A two-helix minibinder against a stress-response A/B barrel protein

Our starting design is a 69-residue minibinder that lays two helices against a stress-response A/B barrel domain-containing protein from Clonostachys. The structures and effects described here are a model's predictions, plausible but untested by experiment.

The target's sequence: MSYTHTVSFRFRDGITPDSIKELVDKMLILKETCIHPRTGKPYIHSCSGGRDNSVQGLQKGFTHVFVVGFDTKEDRDYYALEDPVHLEFVNWSDSVAADVYAIDFVDGEFV

The starting binder's sequence: GEEEEAEEADKRALKILKKLLKSLFKKLIAAIKNGNVTDVRRVYKRLVRAFAAYLKVARRRRRRKKKKQ

Here is the predicted structure of the unmutated complex.
């Protein structure tokens, strides 16, 4: 796993648990439905996530985080910028998300 | 075969992207009318990205079509 995309969601006031579950389900299915046009195959290496359970009070209203792994920079860039399935998910997520926070990294690369 | 599968995948991708572009354009107009500068910038960036993706798929289809006899 070479490239890691992290994304956290802060939901709009009044969002129901069912709507949160809908986002979770739509996010998790991307590993199966995001297909790279060069290979015709799924390209997301891993996708995990959860509801915040931190204890320091530093989550700033974000309640859910997902960690998405890619084998290559090209796969991460395609996901972020071009993949129609992911782009449509992002557009849909406006209906439930008040804010989104995303940071990407390669393990061990700090400089 | 593979060309037919690739063409069908590209047709599906264009369908998604056309619907997405229409939705993003509506959101952009709404953000402008509301005077929400942050939303205008955010939606504009997404619109540009979706349009670039659409053009790449359309170009790939045209190249495939020119190869056929």
């Amino acid at each position: 796993m070479s490239y890691t995309h992290t994304v956290s969601f802060r939901f709009r006031d009044g969002i129901t648990p069912d709507s949160i579950k809908e986002l979770v389900d739509k996010m998790l299915i991307l590993k199966e439905t995001c297909i790279h046009p060069r290979t015709g195959k799924p390209y997301i290496h891993s996708c995990s996530g959860g509801r915040d359970n931190s204890v320091q009070g530093l989550q700033k209203g974000f309640t859910h985080v997902f960690v998405v792994g890619f084998d290559t920079k090209e796969d991460r860039d395609y996901y972020a910028l071009e993949d129609p399935v992911h782009l449509e998910f992002v557009n849909w997520s406006d209906s439930v998300a008040a804010d989104v926070y995303a940071i990407d990294f390669v393990d061990g690369e700090f400089v | 075969g593979e060309e037919e599968e690739a063409e069908e995948a590209d047709k599906r991708a264009l369908k998604i992207l056309k619907k997405l572009l229409k939705s993003l354009f509506k959101k952009l107009i709404a953000a402008i009318k509301n005077g929400n500068v942050t939303d205008v910038r955010r939606v504009y960036k997404r619109l540009v990205r979706a349009f670039a993706a659409y053009l790449k798929v359309a170009r790939r289809r045209r190249r495939r079509k020119k190869k056929k006899q």

The binder's first helix rests I16 and L17 on the target's P84, and L20 on L87 and N91. Further along, L24, S23 and K27 gather around N91. From the second helix, R42 and R46 join K27 in salt bridges to the target's D94, while R49 lies on L81 and L87, A53 and K56 meet E82, and R60 reaches the loop residue P37. Every mutation is made in the binder.

L20 sits on the target's L87 and N91, and A53 on E82. Does L20→I/A53→E leave the target more firmly bound in the model? No, far less firmly. I20 touches L87 and E88 instead, and E53 puts a negative charge beside the target's E82. Repulsion is a likely cause, though the reshaped side chain at 20 may share the blame.

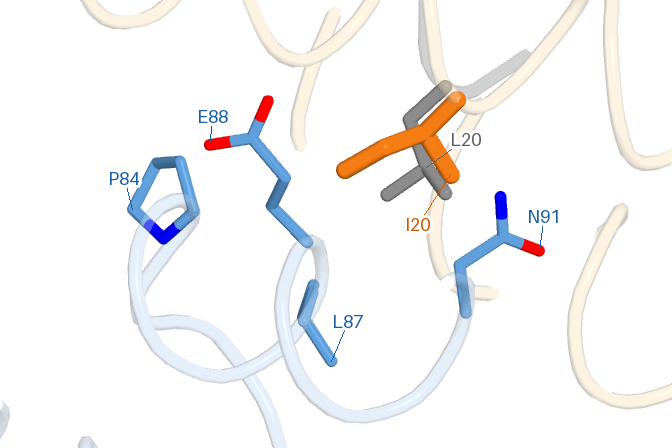
L20→I near the target's P84, L87, E88 and N91, with the old side chain gray, the new one orange and target residues blue. Each close-up shows one of several predicted models, with close polar atoms joined by dashes; the text counts only contacts that most of the models share.

A13 grazes the target's P84, and L24 leans on N91. Is A13→H/L24→N predicted to make a weaker binder? Yes, much weaker. H13 reaches I35 and P84, and N24 hydrogen-bonds to N91, but S23 loses its bond to N91, and K27 lets go of that residue's backbone and of D94. One new polar contact may be poor payment for a disturbed network.

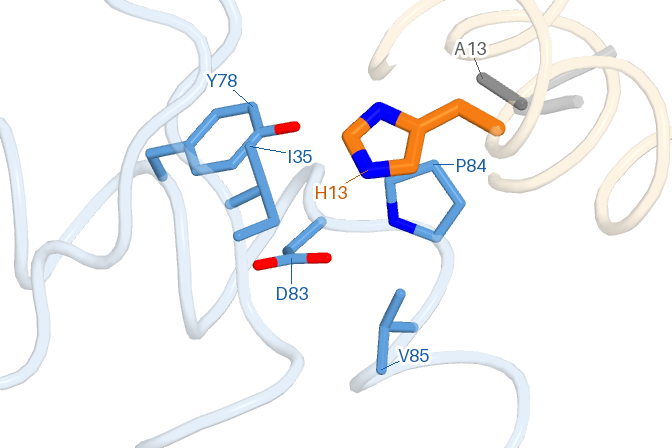
A13→H with the target's I35, Y78, D83, P84 and V85.

Neither V43 nor K45, on the second helix, keeps hold of the target. Can V43→A/K45→R out-bind the best design so far? No, it is predicted to fall short. The replacements make no lasting contact either, although neighboring R42 loses its salt bridge to D94. The effect is presumably indirect, and the contacts do not settle its cause.

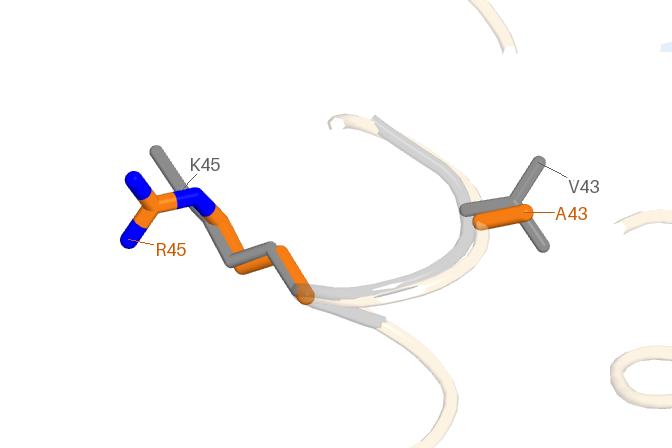
V43→A/K45→R, with no target residue near enough to be drawn.

Return to L20, against the target's L87 and N91. True or false: L20→H would favor binding in the model. False; it strongly disfavors it, and no reliable bound arrangement emerges. A rigid, polar ring is probably a poor substitute for leucine against the greasy side chain of L87.

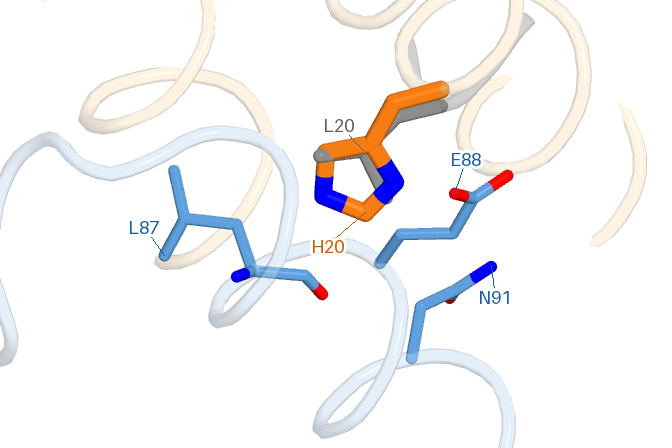
L20→H beside the target's L87, E88 and N91.

R49 lies across the target's L81 and L87, and A53 meets E82. Is R49→Y/A53→K expected to bind more tightly? No, far more weakly, and the model cannot place the binder with confidence. Lysine near a glutamate sounds attractive, but either it or the stiff tyrosine may be too bulky here.

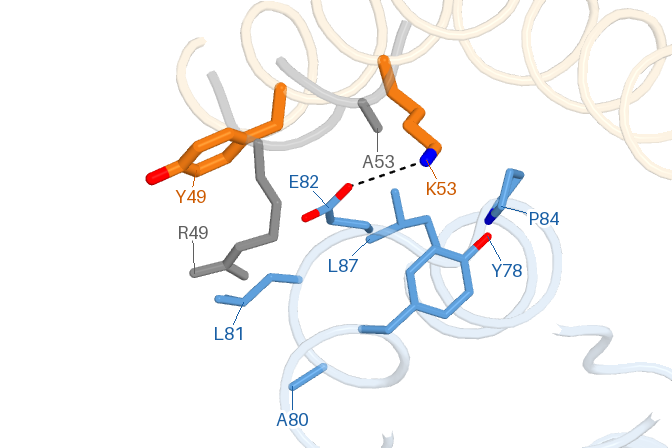
R49→Y/A53→K with target residues including L81, E82, P84 and L87.

Now take L20, on L87 and N91, together with R42, which pairs with the target's D94. Does L20→F/R42→W give a firmer predicted grip? No, a much looser one, with no trustworthy position for the binder. Crowding by the large rings and loss of a positive charge are both plausible, and this mutant cannot separate them.

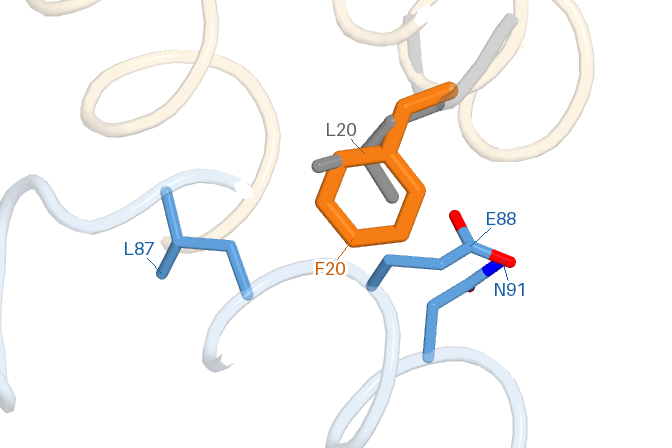
L20→F, laid onto the earlier design's pose, by the target's L87, E88 and N91.

R42 and R46 both form salt bridges with the target's D94, and R46 also touches V90. Does R42→A/R46→M weaken computed binding? Yes, greatly. M46 settles on L87 and V90, while A42 reaches nothing. The added hydrophobic contact apparently cannot make up for taking both arginines away from the aspartate.

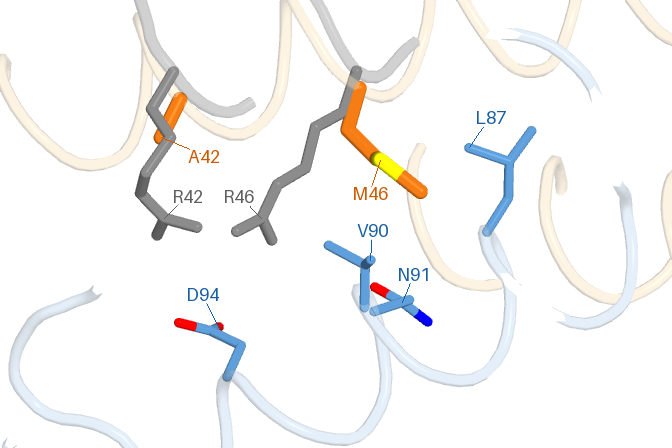
R42→A/R46→M with the target's L87, V90, N91 and D94.

Consider L20 again, on L87 and N91. Can L20→E beat the best design so far in predicted binding? No, it falls far short. E20 hydrogen-bonds to N91, and K19 finds the target's E88, but the new glutamate also presses against E88, and neither it nor R49 rests on L87. Like charges and an uncovered leucine probably outweigh the gains.

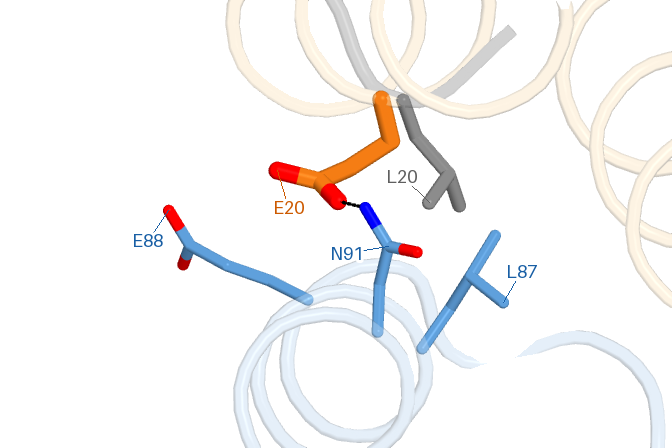
L20→E next to the target's L87, E88 and N91.

L24 leans on the target's N91. True or false: L24→Y would improve modelled binding. False; it makes it much worse. Y24 still meets N91 and adds a hydrogen bond to the backbone of L87, yet R49 loses touch with L87. Perhaps the larger ring shifts how the helices are seated.

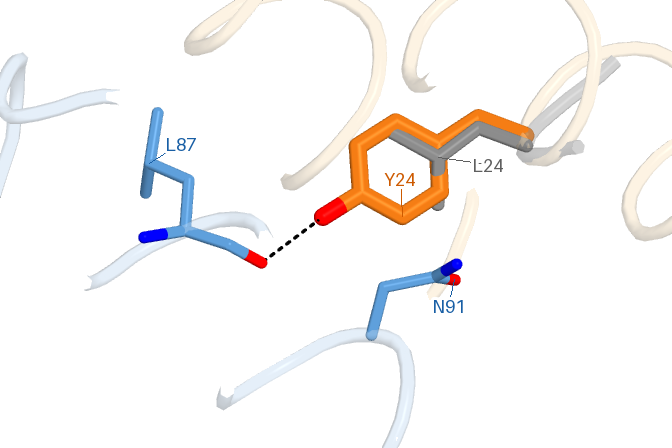
L24→Y with the target's L87 and N91.

A13 only brushes the target's P84, and K19 has no steady partner. Is A13→H/K19→R predicted to bind more tightly? Yes, it is, and it becomes the best design so far. H13 rests on P84, R19 forms a salt bridge with E88, and L20 now touches E88 too, though R46 leaves V90. Covering the proline and pairing with the acid could each help, so neither takes sole credit. The presence of H13 here also casts suspicion on L24→N, its earlier companion.

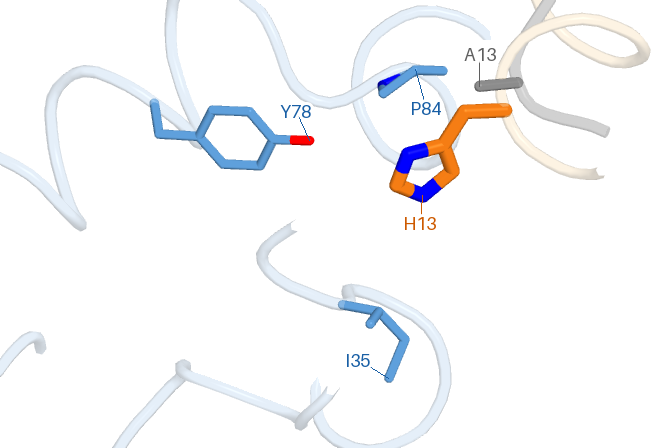
A13→H with the target's I35, Y78 and P84.

With H13 and R19 carried forward, look at R49, spread over the target's L81 and L87. Does R49→G leave the target more firmly held in the model? No, less firmly. Glycine scarcely reaches L81. Arginine's long carbon stem probably serves as a hydrophobic cover here, and glycine also tends to loosen a helix.

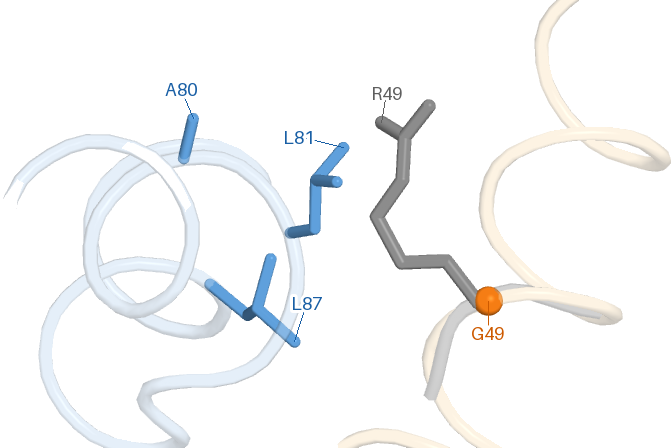
R49→G near the target's A80, L81 and L87.

I16 sits against the target's P84 and E88, while A50 just grazes L87. Is I16→T/A50→K a weaker binder by prediction? Yes, by a wide margin, and the model finds no convincing way to seat it. Threonine offers less hydrophobic surface, and lysine brings length and charge toward a leucine; either could be responsible.

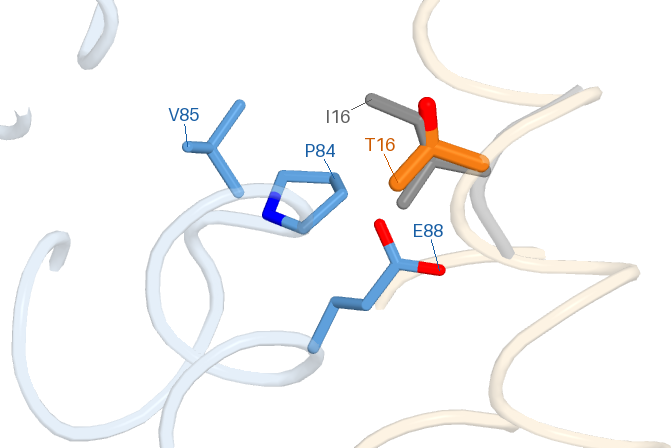
I16→T, laid onto the earlier design's pose, by the target's P84, V85 and E88.

A9, early in the first helix, makes only glancing contact with the target's I35. Can A9→L out-bind the best design so far? Yes, the model says it can, and L9 is kept. Leucine rests on both I35 and P37 with no other contact lost. It seems to extend the interface onto a nonpolar stretch of loop that alanine was too short to cover.

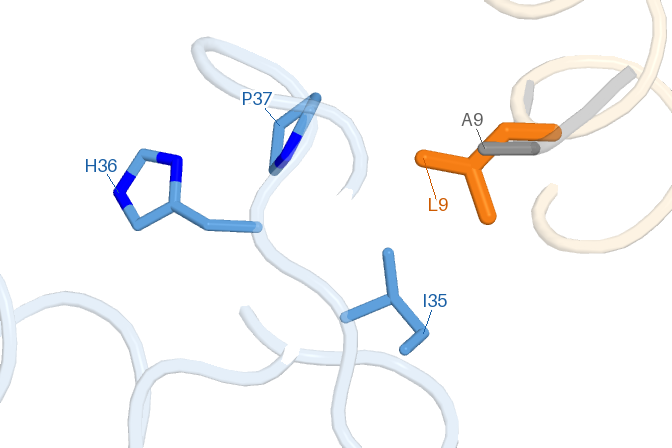
A9→L with the target's I35, H36 and P37.

A50 similarly makes light contact, with the target's L87. True or false: A50→E would favor predicted binding. False; it is heavily disfavored. E50 does press on L87, but R49 loses that residue and L24 loses N91. A larger, charged side chain probably wedges into a close, nonpolar spot, which would also fit the mutant carrying lysine here.

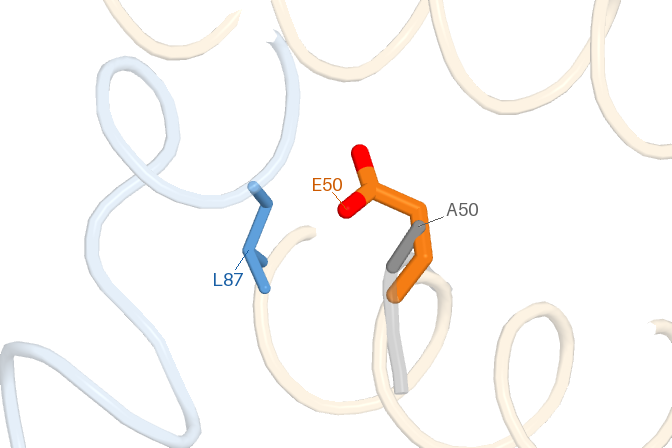
A50→E beside the target's L87.

A6 and A30, toward opposite ends of the first helix, have no regular contact with the target. Is computed binding tighter with A6→L/A30→K? No, it is essentially unchanged, and the pair is not kept. L6 skims the target's P37, R38, T39 and G40, and K30 finds no partner. Such light contact is probably too little to matter.

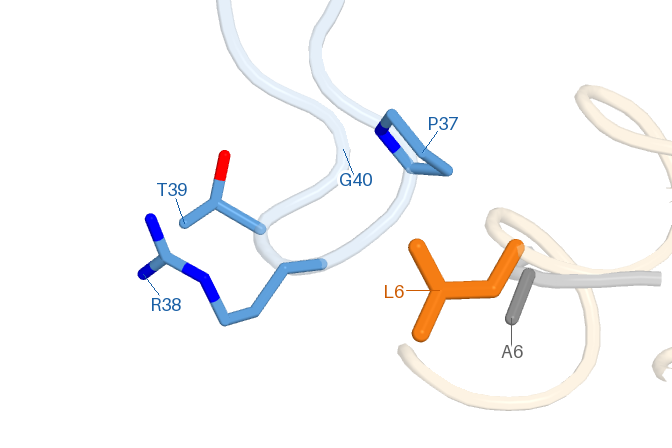
A6→L near the target's P37, R38, T39 and G40.

L21 is next to L20 but makes no steady contact with the target. Does L21→I firm up the predicted hold? No, it is about as firm as before, so leucine stays. Isoleucine does not engage the target either, and a conservative swap off the binding face appears to be tolerated.

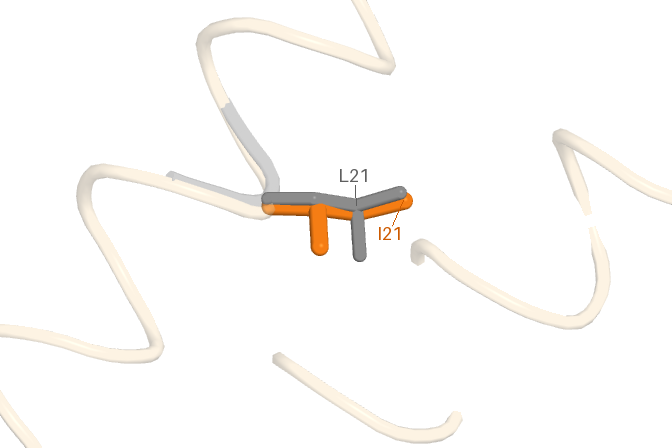
L21→I, with no target residue close enough to show.

L20 now touches the target's L87, E88 and N91. Does L20→A make a weaker binder in the model? Yes, weaker. A20 keeps only L87. R46 gains contact with V90 and N91, but S23 and K27 lose hydrogen bonds to N91, and R49 slips off L87. Leucine seems to fill this space and steady its neighbors. Shrinking it costs less than histidine or glutamate did, although those were tested in an earlier design.

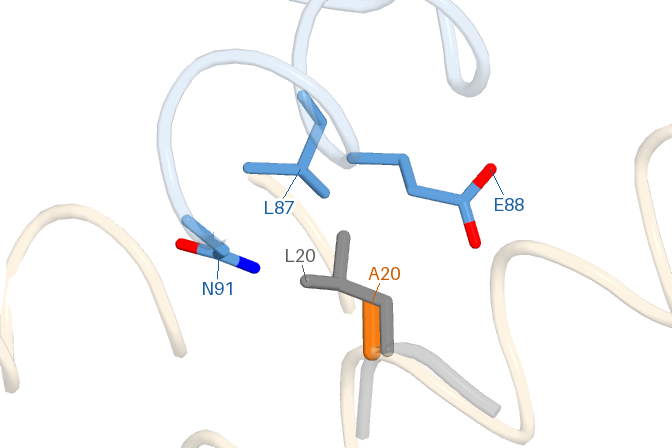
L20→A with the target's L87, E88 and N91.

R42 forms a salt bridge with the target's D94. Can R42→K out-bind the best design so far? No, the prediction is a tie, and arginine stays. K42 hardly reaches D94, but the positive charge remains and K27 and R46 still pair with the aspartate. This particular bridge therefore looks dispensable, and its loss alone is unlikely to explain the V43→A/K45→R result.

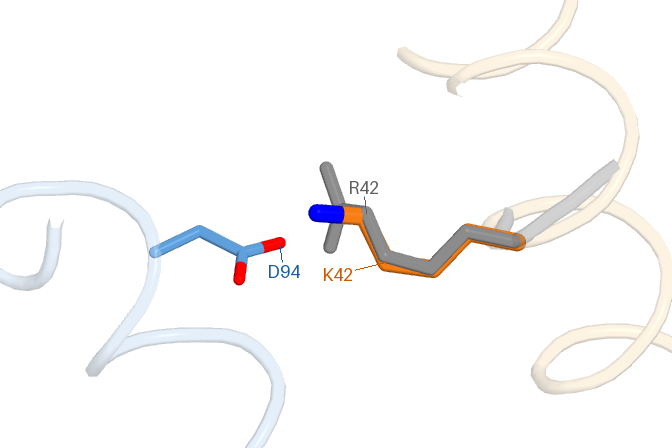
R42→K near the target's D94.

The binder's T38, on the second helix, has no steady partner on the target. True or false: T38→A would favor modelled binding. False; it is about the same, and the mutation is not kept. Alanine makes no lasting contact either, so the interface likely feels little difference.

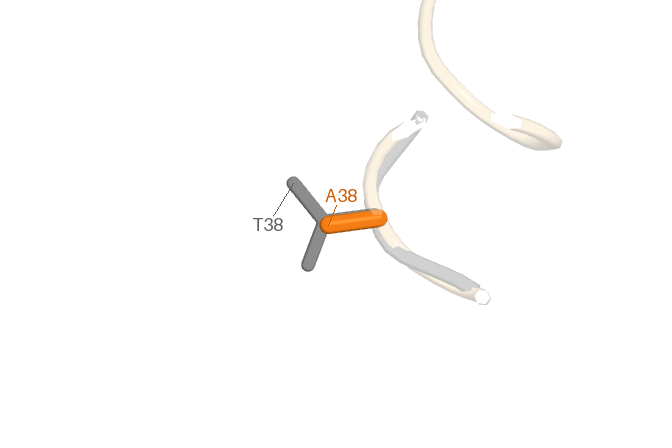
T38→A, with no target residue within drawing range.

The best design overall carries A9→L/A13→H/K19→R. It is predicted to bind far better than the starting design, and the model is confident of its interface.

Its sequence: GEEEEAEELDKRHLKILKRLLKSLFKKLIAAIKNGNVTDVRRVYKRLVRAFAAYLKVARRRRRRKKKKQ

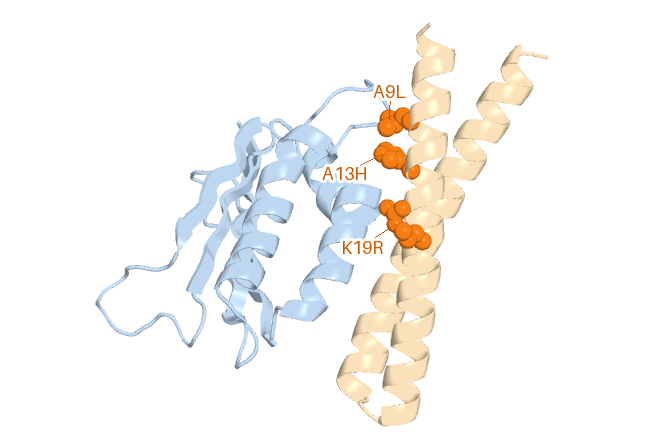
The whole final complex, with the target pale blue, the binder pale orange and the side chains that differ from the start as orange spheres.

So what does this target want? The predictions favor nonpolar cover over its P84, L81 and L87, supplied by the binder's I16, L17, L20 and the stem of R49. Position 20 is the most clearly demanding, since every mutant that replaced its leucine fared worse. Around the target's N91, they favor keeping L24 beside the hydrogen bonds from S23 and K27. At the edge, they favor leucine at 9 for the target's I35 and P37, and histidine at 13 together with arginine at 19 for P84 and E88.

The favored designs also answer the target's acids with positive side chains: R19 for E88, K56 for E82, and K27 and R46 for D94, with either arginine or lysine at 42. The predictions argue against glutamate facing E82 or E88, against large rings at 20 or 24, and against long charged side chains at 50, where alanine does best of those tried. A new hydrogen bond or extra contact appears to be worth little if it unseats the contacts already there.